# Engineering a nanobody against a bacterial peroxiredoxin

The target was a bacterial thioredoxin-dependent peroxiredoxin.

Target sequence: MARGTRGIGAGDTAPDFTLPDQSGNRVRLRDRLGERVVVLYFYPKDDTPGCTAEACAFRDSHEVFAEAGAEVIGISSDSVDRHAAFAGRHELPFTLLSDKGGAVRKDYGVPSVLGLLPGRVTYVIDRQGTVRHVFNSMTVIDKHVKEALSVVRDLAAVED

Starting nanobody, numbered sequentially: EVQLVESGGGLVQPGGSLRLSCAASDYDVGSNAMGWYRQAPGKGREFVAAILPLGLIVYADSVKGRFTISRDNSKNTVYLQMNSLRAEDTAVYYCAAQPLEGLDEIYWGQGTQVTVSS

Predicted complex (target, then binder):
């Protein structure tokens, strides 16, 4: 399959969803957007080195995102219990959502690798629900965080 | 262009082992996605295993615990070690490659036959 399966891009309306977090609480995207910009990042699987590095990088920048008016939310198809263990082990202060079956991933058009594995994509979604940034890379972990922060800061400056 | 050459197929008895190799050209196996698929007669192509950078390895449930995917970056080669083979494993095995940057198509090898029969 060509990479050209069109997913959600900058300028698009972010699909809404409701998913359980690592505590089992239902989280709806639109409810969070009324308060803050959302940095929504999809990742393949808890407890792999790349996904751990990504989560820890978002954790280490957590206060900076919060000060800039953004909430970080991670999504994978891991269970609520696996998310709870992952978040506890790495002291992740942000929400991890369980997308069992991958329905939300498919609504966003997150690419598959080898026709099977979920990709790694970060979206910055403004308070109106418009996607302002998309970054797709399986390997360049630090850019997922750095580019999202740059966009969040740009959005904060305009709202000033 | 990306080229993939599989080898190591053959005839083996149930319970036996084979190691498949896939040598890649114009493609860095260490920084991109590599996988194995198989196709039995009269059936669709099915996923077997994948190996990606940063420690991501995935197996189909039907082979988990029996098959091991690995790679040797110095030889630009990916392997599939197949142990405890069963008649149901009989298929043509295809190496698959997908660049993680710049390209979005999957490249396929020509396949190597694995036959498990008593």
């Amino acid at each position: 399959m060509a990479r050209g399966t069109r997913g959600i891009g900058a300028g698009d309306t972010a699909p809404d969803f409701t998913l359980p977090d690592q505590s089992g609480n239902r989280v709806r995207l639109r409810d969070r957007l009324g308060e803050r910009v959302v940095v929504l990042y999809f990742y393949p699987k808890d407890d792999t080195p790349g996904c751990t590095a990504e989560a820890c990088a978002f954790r280490d920048s957590h206060e900076v995102f919060a000060e800039a008016g953004a909430e970080v939310i991670g999504i994978s198809s891991d269970s609520v219990d696996r998310h709870a263990a992952f978040a506890g082990r790495h002291e992740l202060p942000f929400t991890l959502l369980s997308d069992k079956g991958g329905a939300v991933r498919k609504d966003y058009g997150v690419p598959s690798v080898l026709g099977l594995l979920p990709g790694r994509v970060t979206y910055v979604i403004d308070r109106q629900g418009t996607v302002r940034h998309v970054f797709n890379s399986m390997t360049v972990i630090d850019k997922h965080v750095k580019e999202a922060l740059s966009v969040v800061r740009d959005l904060a400056a305009v709202e000033d | 262009e990306v080229q993939l050459v599989e080898s190591g197929g053959g005839l083996v008895q149930p319970g036996g082992s084979l190691r498949l190799s896939c040598a890649a050209s114009d493609y860095d196996v260490g920084s991109n996605a590599m996988g194995w698929y198989r196709q039995a007669p009269g059936k669709g192509r099915e996923f077997v295993a994948a190996i990606l950078p940063l420690g991501l390895i995935v197996y189909a449930d039907s082979v988990k615990g029996r098959f091991t995917i690995s790679r040797d970056n110095s030889k630009n080669t990916v392997y599939l070690q197949m142990n405890s083979l069963r008649a149901e494993d009989t298929a043509v095995y295809y190496c698959a490659a997908q660049p993680l940057e710049g390209l979005d198509e999957i490249y396929w090898g020509q396949g190597t036959q694995v036959t498990v029969s008593s």

All structures and binding outcomes here were predicted by computation, not measured in an experiment.

## Mutant 1: Q98W

Q98W, in CDR3, greatly reduced predicted binding relative to the starting design, the first reference. Glutamine had packed against target L114 and hydrogen-bonded to its backbone. The mutant could not be placed reliably, perhaps because tryptophan was too bulky to preserve that bond.

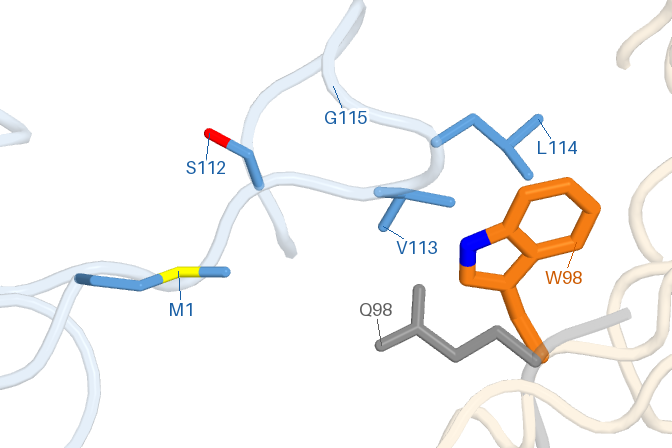
Q98W beside target S112, V113 and L114, with the old side chain gray, the new one orange and target residues blue. Dashes in these pictures mark polar contacts in a single prediction; a bond that most other predictions lack is treated as absent in the text.

## Mutant 2: L54N

With L54N in CDR2, predicted binding was reduced. Leucine had contacted target G50, T139 and I141, with a backbone hydrogen bond to G50. The mutant's position was uncertain, but polar asparagine plausibly packed less well there.

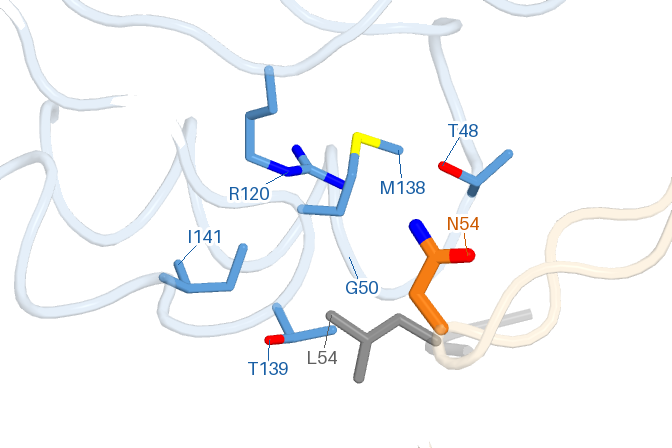
L54N overlaid on the reference pose, near target G50, T139 and I141.

## Mutant 3: G55A, D104F, I106T

Combining G55A in CDR2 with D104F and I106T in CDR3 sharply reduced predicted binding. Binder G55 and D104 had only grazed the target, whereas I106 lay against target L114. No dependable complex emerged, and no single change could be blamed.

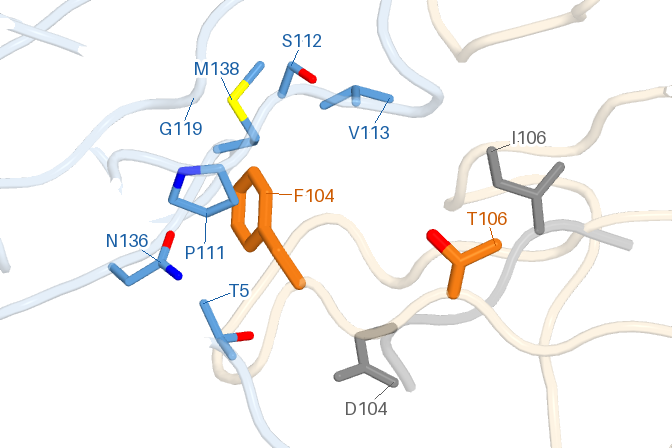
D104F and I106T with target P111, V113 and N136.

## Mutant 4: A50H, L54F, P99Y

A50H and L54F in CDR2, together with P99Y in CDR3, reduced predicted binding. Histidine packed against target L114 and L116, where alanine had offered little contact. Phenylalanine kept target T139 but lost G50 and I141, while binder position 99 stayed unengaged. CDR3 gained packing elsewhere, but the losses in CDR2, including contacts from P53 and V58, may have mattered more.

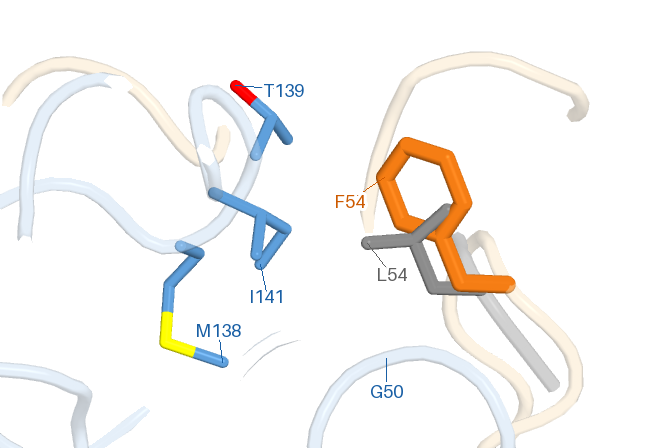
L54F with target G50, T139 and I141.

## Mutant 5: A96Y

A96Y, at the base of CDR3, left predicted binding much reduced. Alanine had just brushed target L114. The mutant found no clear docking position, suggesting too little room for a ring.

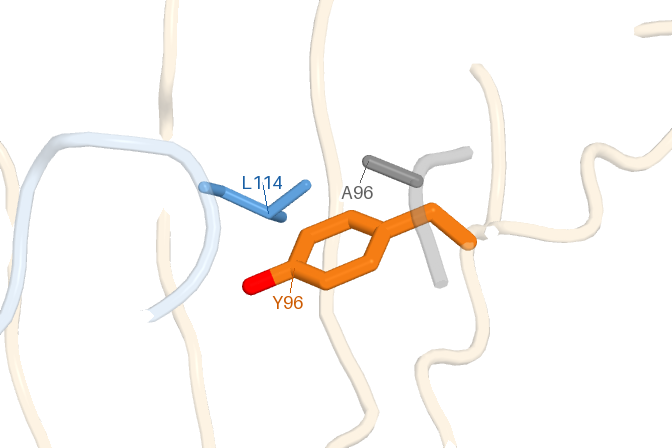
A96Y beside target L114.

## Mutant 6: L54T, Q98V, E101N

When L54T, Q98V and E101N were combined, predicted binding was greatly reduced, and the pose was unresolved. Valine could not reproduce glutamine's side-chain hydrogen bond to target L114, one possible cause. Replacing binder L54, or E101 at the edge of target T139 and V140, may also have contributed.

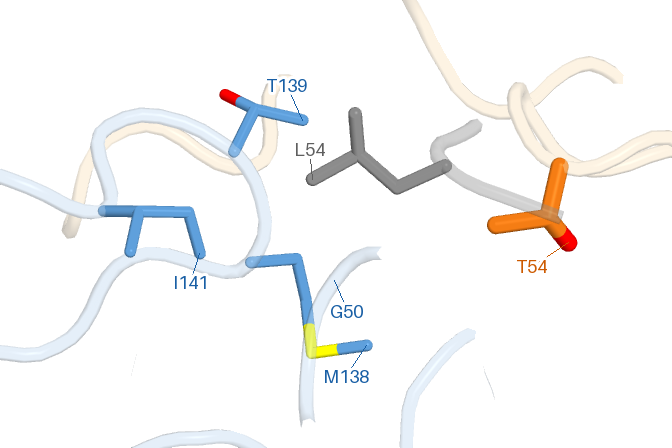
L54T near target G50, T139 and I141.

## Mutant 7: A50Y, L52E, I106F

A50Y and L52E in CDR2, plus I106F, strongly reduced predicted binding. Binder L52 had rested on target V113 and L117, with A50 and I106 near target L114. A charge and two rings may have suited this hydrophobic loop poorly, though no reliable structure showed how.

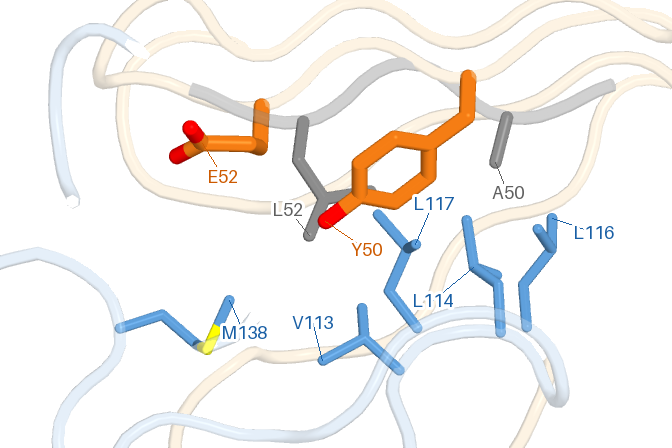
A50Y and L52E with target V113, L114, L116 and L117.

## Mutant 8: L100F

After L100F in CDR3, predicted binding was essentially unchanged. Phenylalanine covered target V113 and M138 as leucine had, so the site apparently tolerated a larger hydrophobic group. The change was not kept.

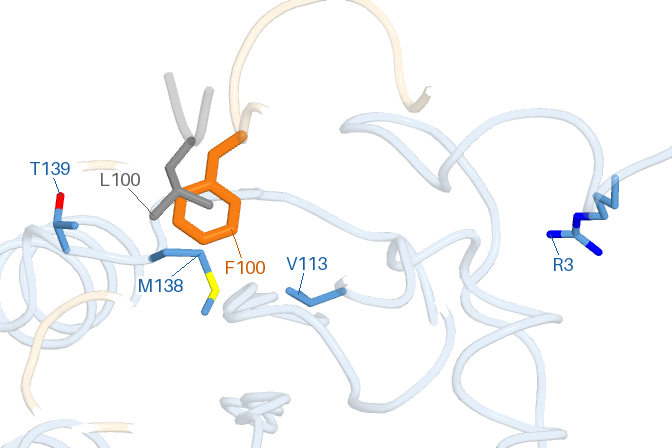
L100F beside target V113 and M138.

## Mutant 9: V58I

The CDR2 change V58I reduced predicted binding. Both side chains packed against target L117, so the contacts did not explain the loss.

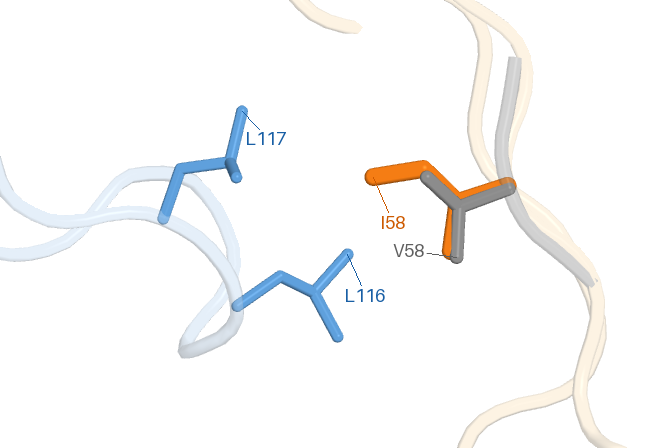
V58I near target L116 and L117, with the old binder overlaid on the new pose.

## Mutant 10: L56K, V58K, G102N

With L56K and V58K in CDR2 and G102N in CDR3, predicted binding was improved, and this mutant became the reference. Binder position 56 left target P44, and position 58 moved from target L117 to L116, presumably using lysine's hydrocarbon stem. Asparagine hydrogen-bonded to target N136, where glycine had made no steady contact.

The nanobody also shifted. Its Q98 and L100 gained hydrogen bonds to the backbones of target S112 and M138, respectively, while its L54 stopped packing against target G50 and I141. Closer engagement of CDR3 may explain the gain, but no change was tested alone.

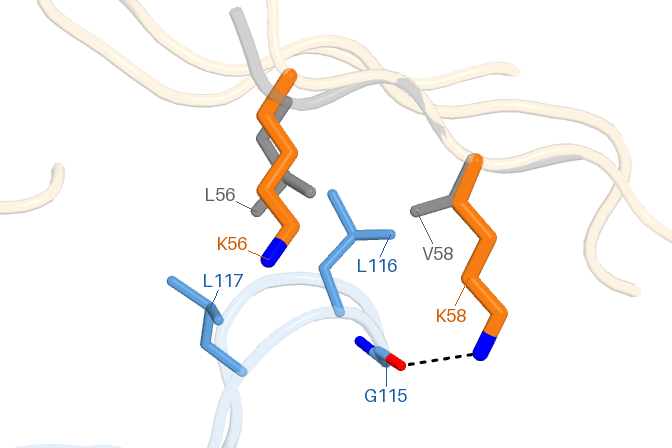
V58K and L56K near target L116 and L117, with the old binder overlaid on the new pose.

## Mutant 11: A33E, N102D, D104A

A33E in CDR1, with N102D and D104A, greatly reduced predicted binding and left the placement uncertain. Binder A33 had packed against target L114, while N102 and D104 both hydrogen-bonded to target N136. Burying a charge beside leucine or disturbing those bonds could each have been costly.

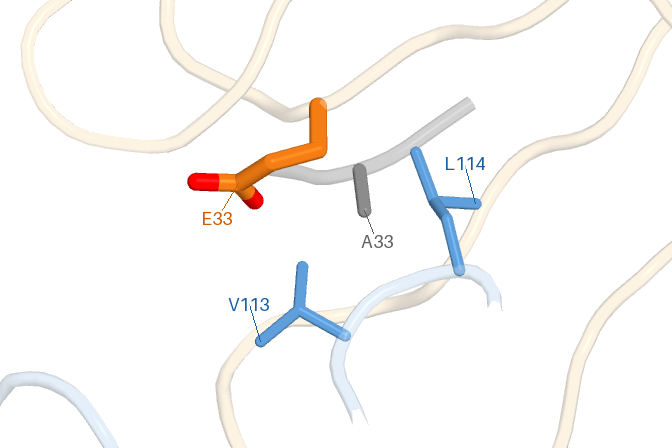
A33E beside target V113 and L114.

## Mutant 12: G35A, Q98N, L100I

For G35A in CDR1 combined with Q98N and L100I, predicted binding was severely reduced. Binder G35 had skimmed target L114, Q98 had bonded to the target backbone at S112 and L114, and L100 had covered target V113, M138 and T139. Without a trustworthy pose, crowding, shorter reach and altered branching all remained possible causes.

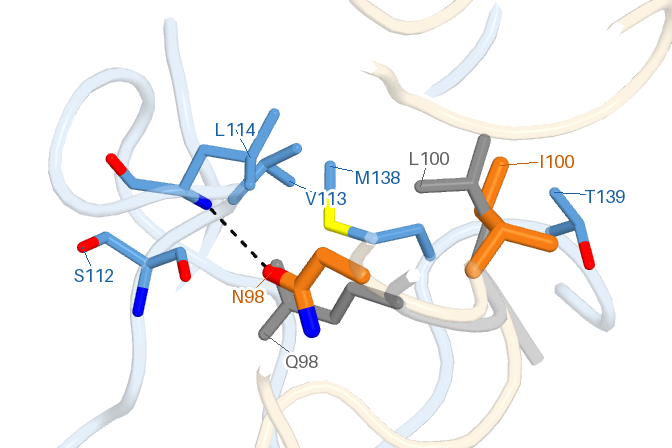
L100I and Q98N with target S112, V113, L114 and M138.

## Mutant 13: M34N

M34N in CDR1 improved predicted binding and was carried into the reference. Methionine and asparagine both made only glancing contact with target L114, leaving the gain unexplained. An indirect effect on CDR1 shape was one possibility.

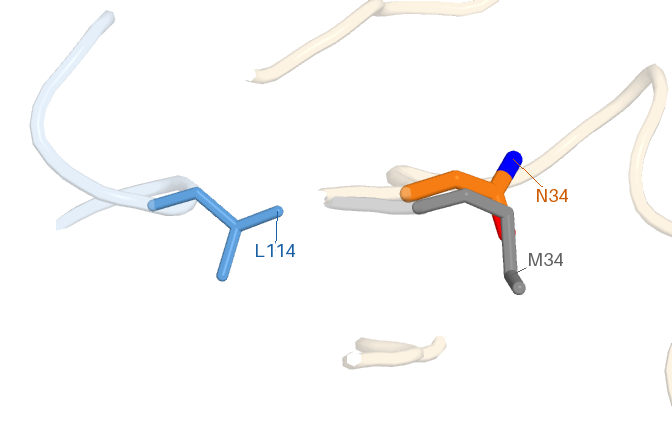
M34N near target L114.

## Mutant 14: L52F

Following L52F in CDR2, predicted binding was improved, giving a new reference. Phenylalanine retained target V113 and L117 but not L116. Binder K58 gained packing on target L117, and binder I106 on target L114, although hydrogen bonds from Q98 to target S112 and from N102 to target N136 disappeared. The ring may have seated the hydrophobic loop more snugly.

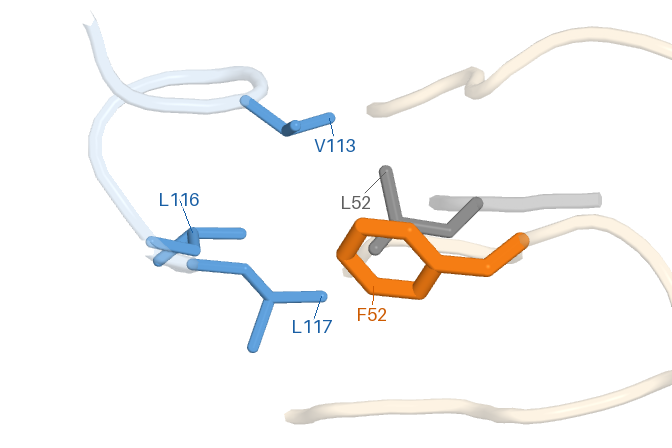
L52F with target V113, L116 and L117.

## Mutant 15: L100V, N102V, L103R

The CDR3 changes L100V, N102V and L103R sharply reduced predicted binding, and no convincing complex formed. Both leucines had contacted target V113 and M138, while binder N102 lay against target N136. Shortening one leucine and replacing the other with a charge probably disrupted their shared patch, though the effects were not separated.

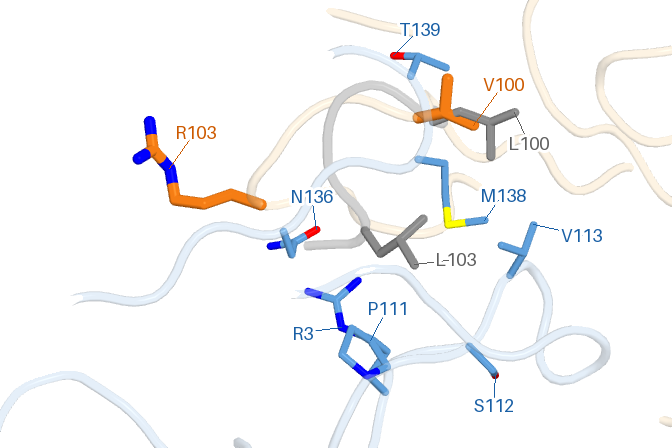
L103R and L100V overlaid on the reference pose, near target P111, V113 and M138.

## Mutant 16: A33M, E101K, N102G

A33M, E101K and N102G together left predicted binding greatly reduced and the orientation undefined. Binder A33 had met target L114, E101 had packed on target V140 and bonded through its backbone to target S137, and N102 had touched target N136. Added bulk, reversed charge or a more flexible CDR3 could have been responsible.

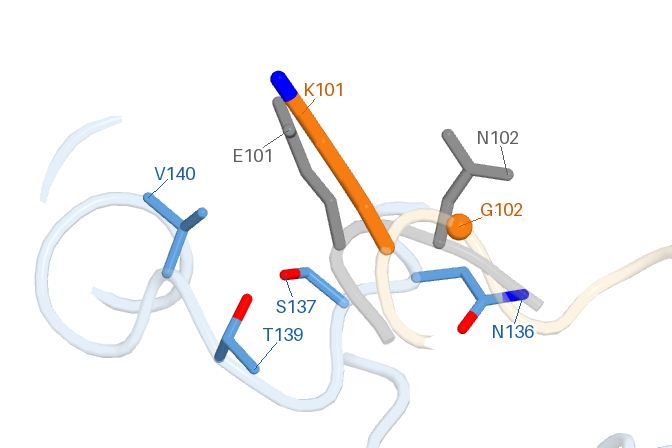
E101K and N102G with target N136, S137 and V140.

## Mutant 17: N34L

With N34L in CDR1, predicted binding was strongly reduced. Leucine, like asparagine, hardly reached target L114. Elsewhere, binder L103 lost target S112 and binder I106 lost target L114, while K56 gained target L117. Asparagine had now outperformed two hydrophobic residues, suggesting an indirect benefit from a small polar side chain.

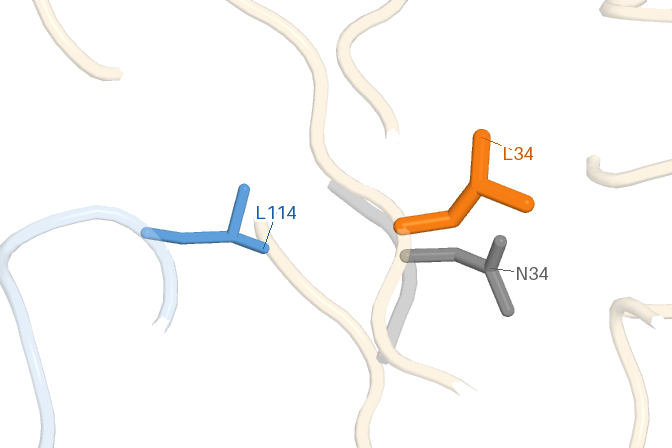
N34L near target L114.

## The final design

The best design was mutant 14, carrying M34N, L52F, L56K, V58K and G102N. Its predicted binding was greatly improved over the start, and its interface was modelled with confidence.

Final sequence: EVQLVESGGGLVQPGGSLRLSCAASDYDVGSNANGWYRQAPGKGREFVAAIFPLGKIKYADSVKGRFTISRDNSKNTVYLQMNSLRAEDTAVYYCAAQPLENLDEIYWGQGTQVTVSS

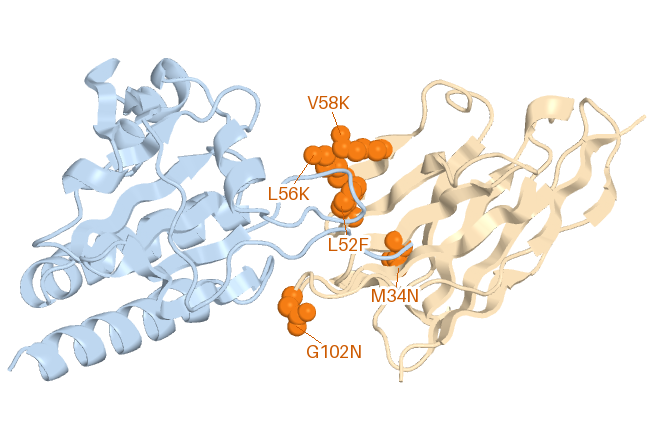
The final complex, with the target pale blue, the binder pale orange and side chains differing from the start as orange spheres.

## What the predictions favored

The predictions favored a hydrophobic cradle for target V113, L114, L116 and L117, built from binder A33, F47, F52, I106 and probably the stem of K58. Phenylalanine was preferred to leucine at position 52. Binder Y37 and Q98 supplied hydrogen bonds to the backbone of target L114.

Alongside, the preferred CDR3 placed large hydrophobic residues at positions 100 and 103 against target V113 and M138, and polar N102 and D104 beside target N136. In CDR1, asparagine was favored at position 34 despite its minimal contact.

The predictions argued against large rings at binder positions 96 and 98, and against leucine at 34. Less certainly, because the changes came in groups, they disfavored enlarging A33, shortening Q98, or putting charges at binder positions 33, 52 and 103, which faced hydrophobic parts of the target.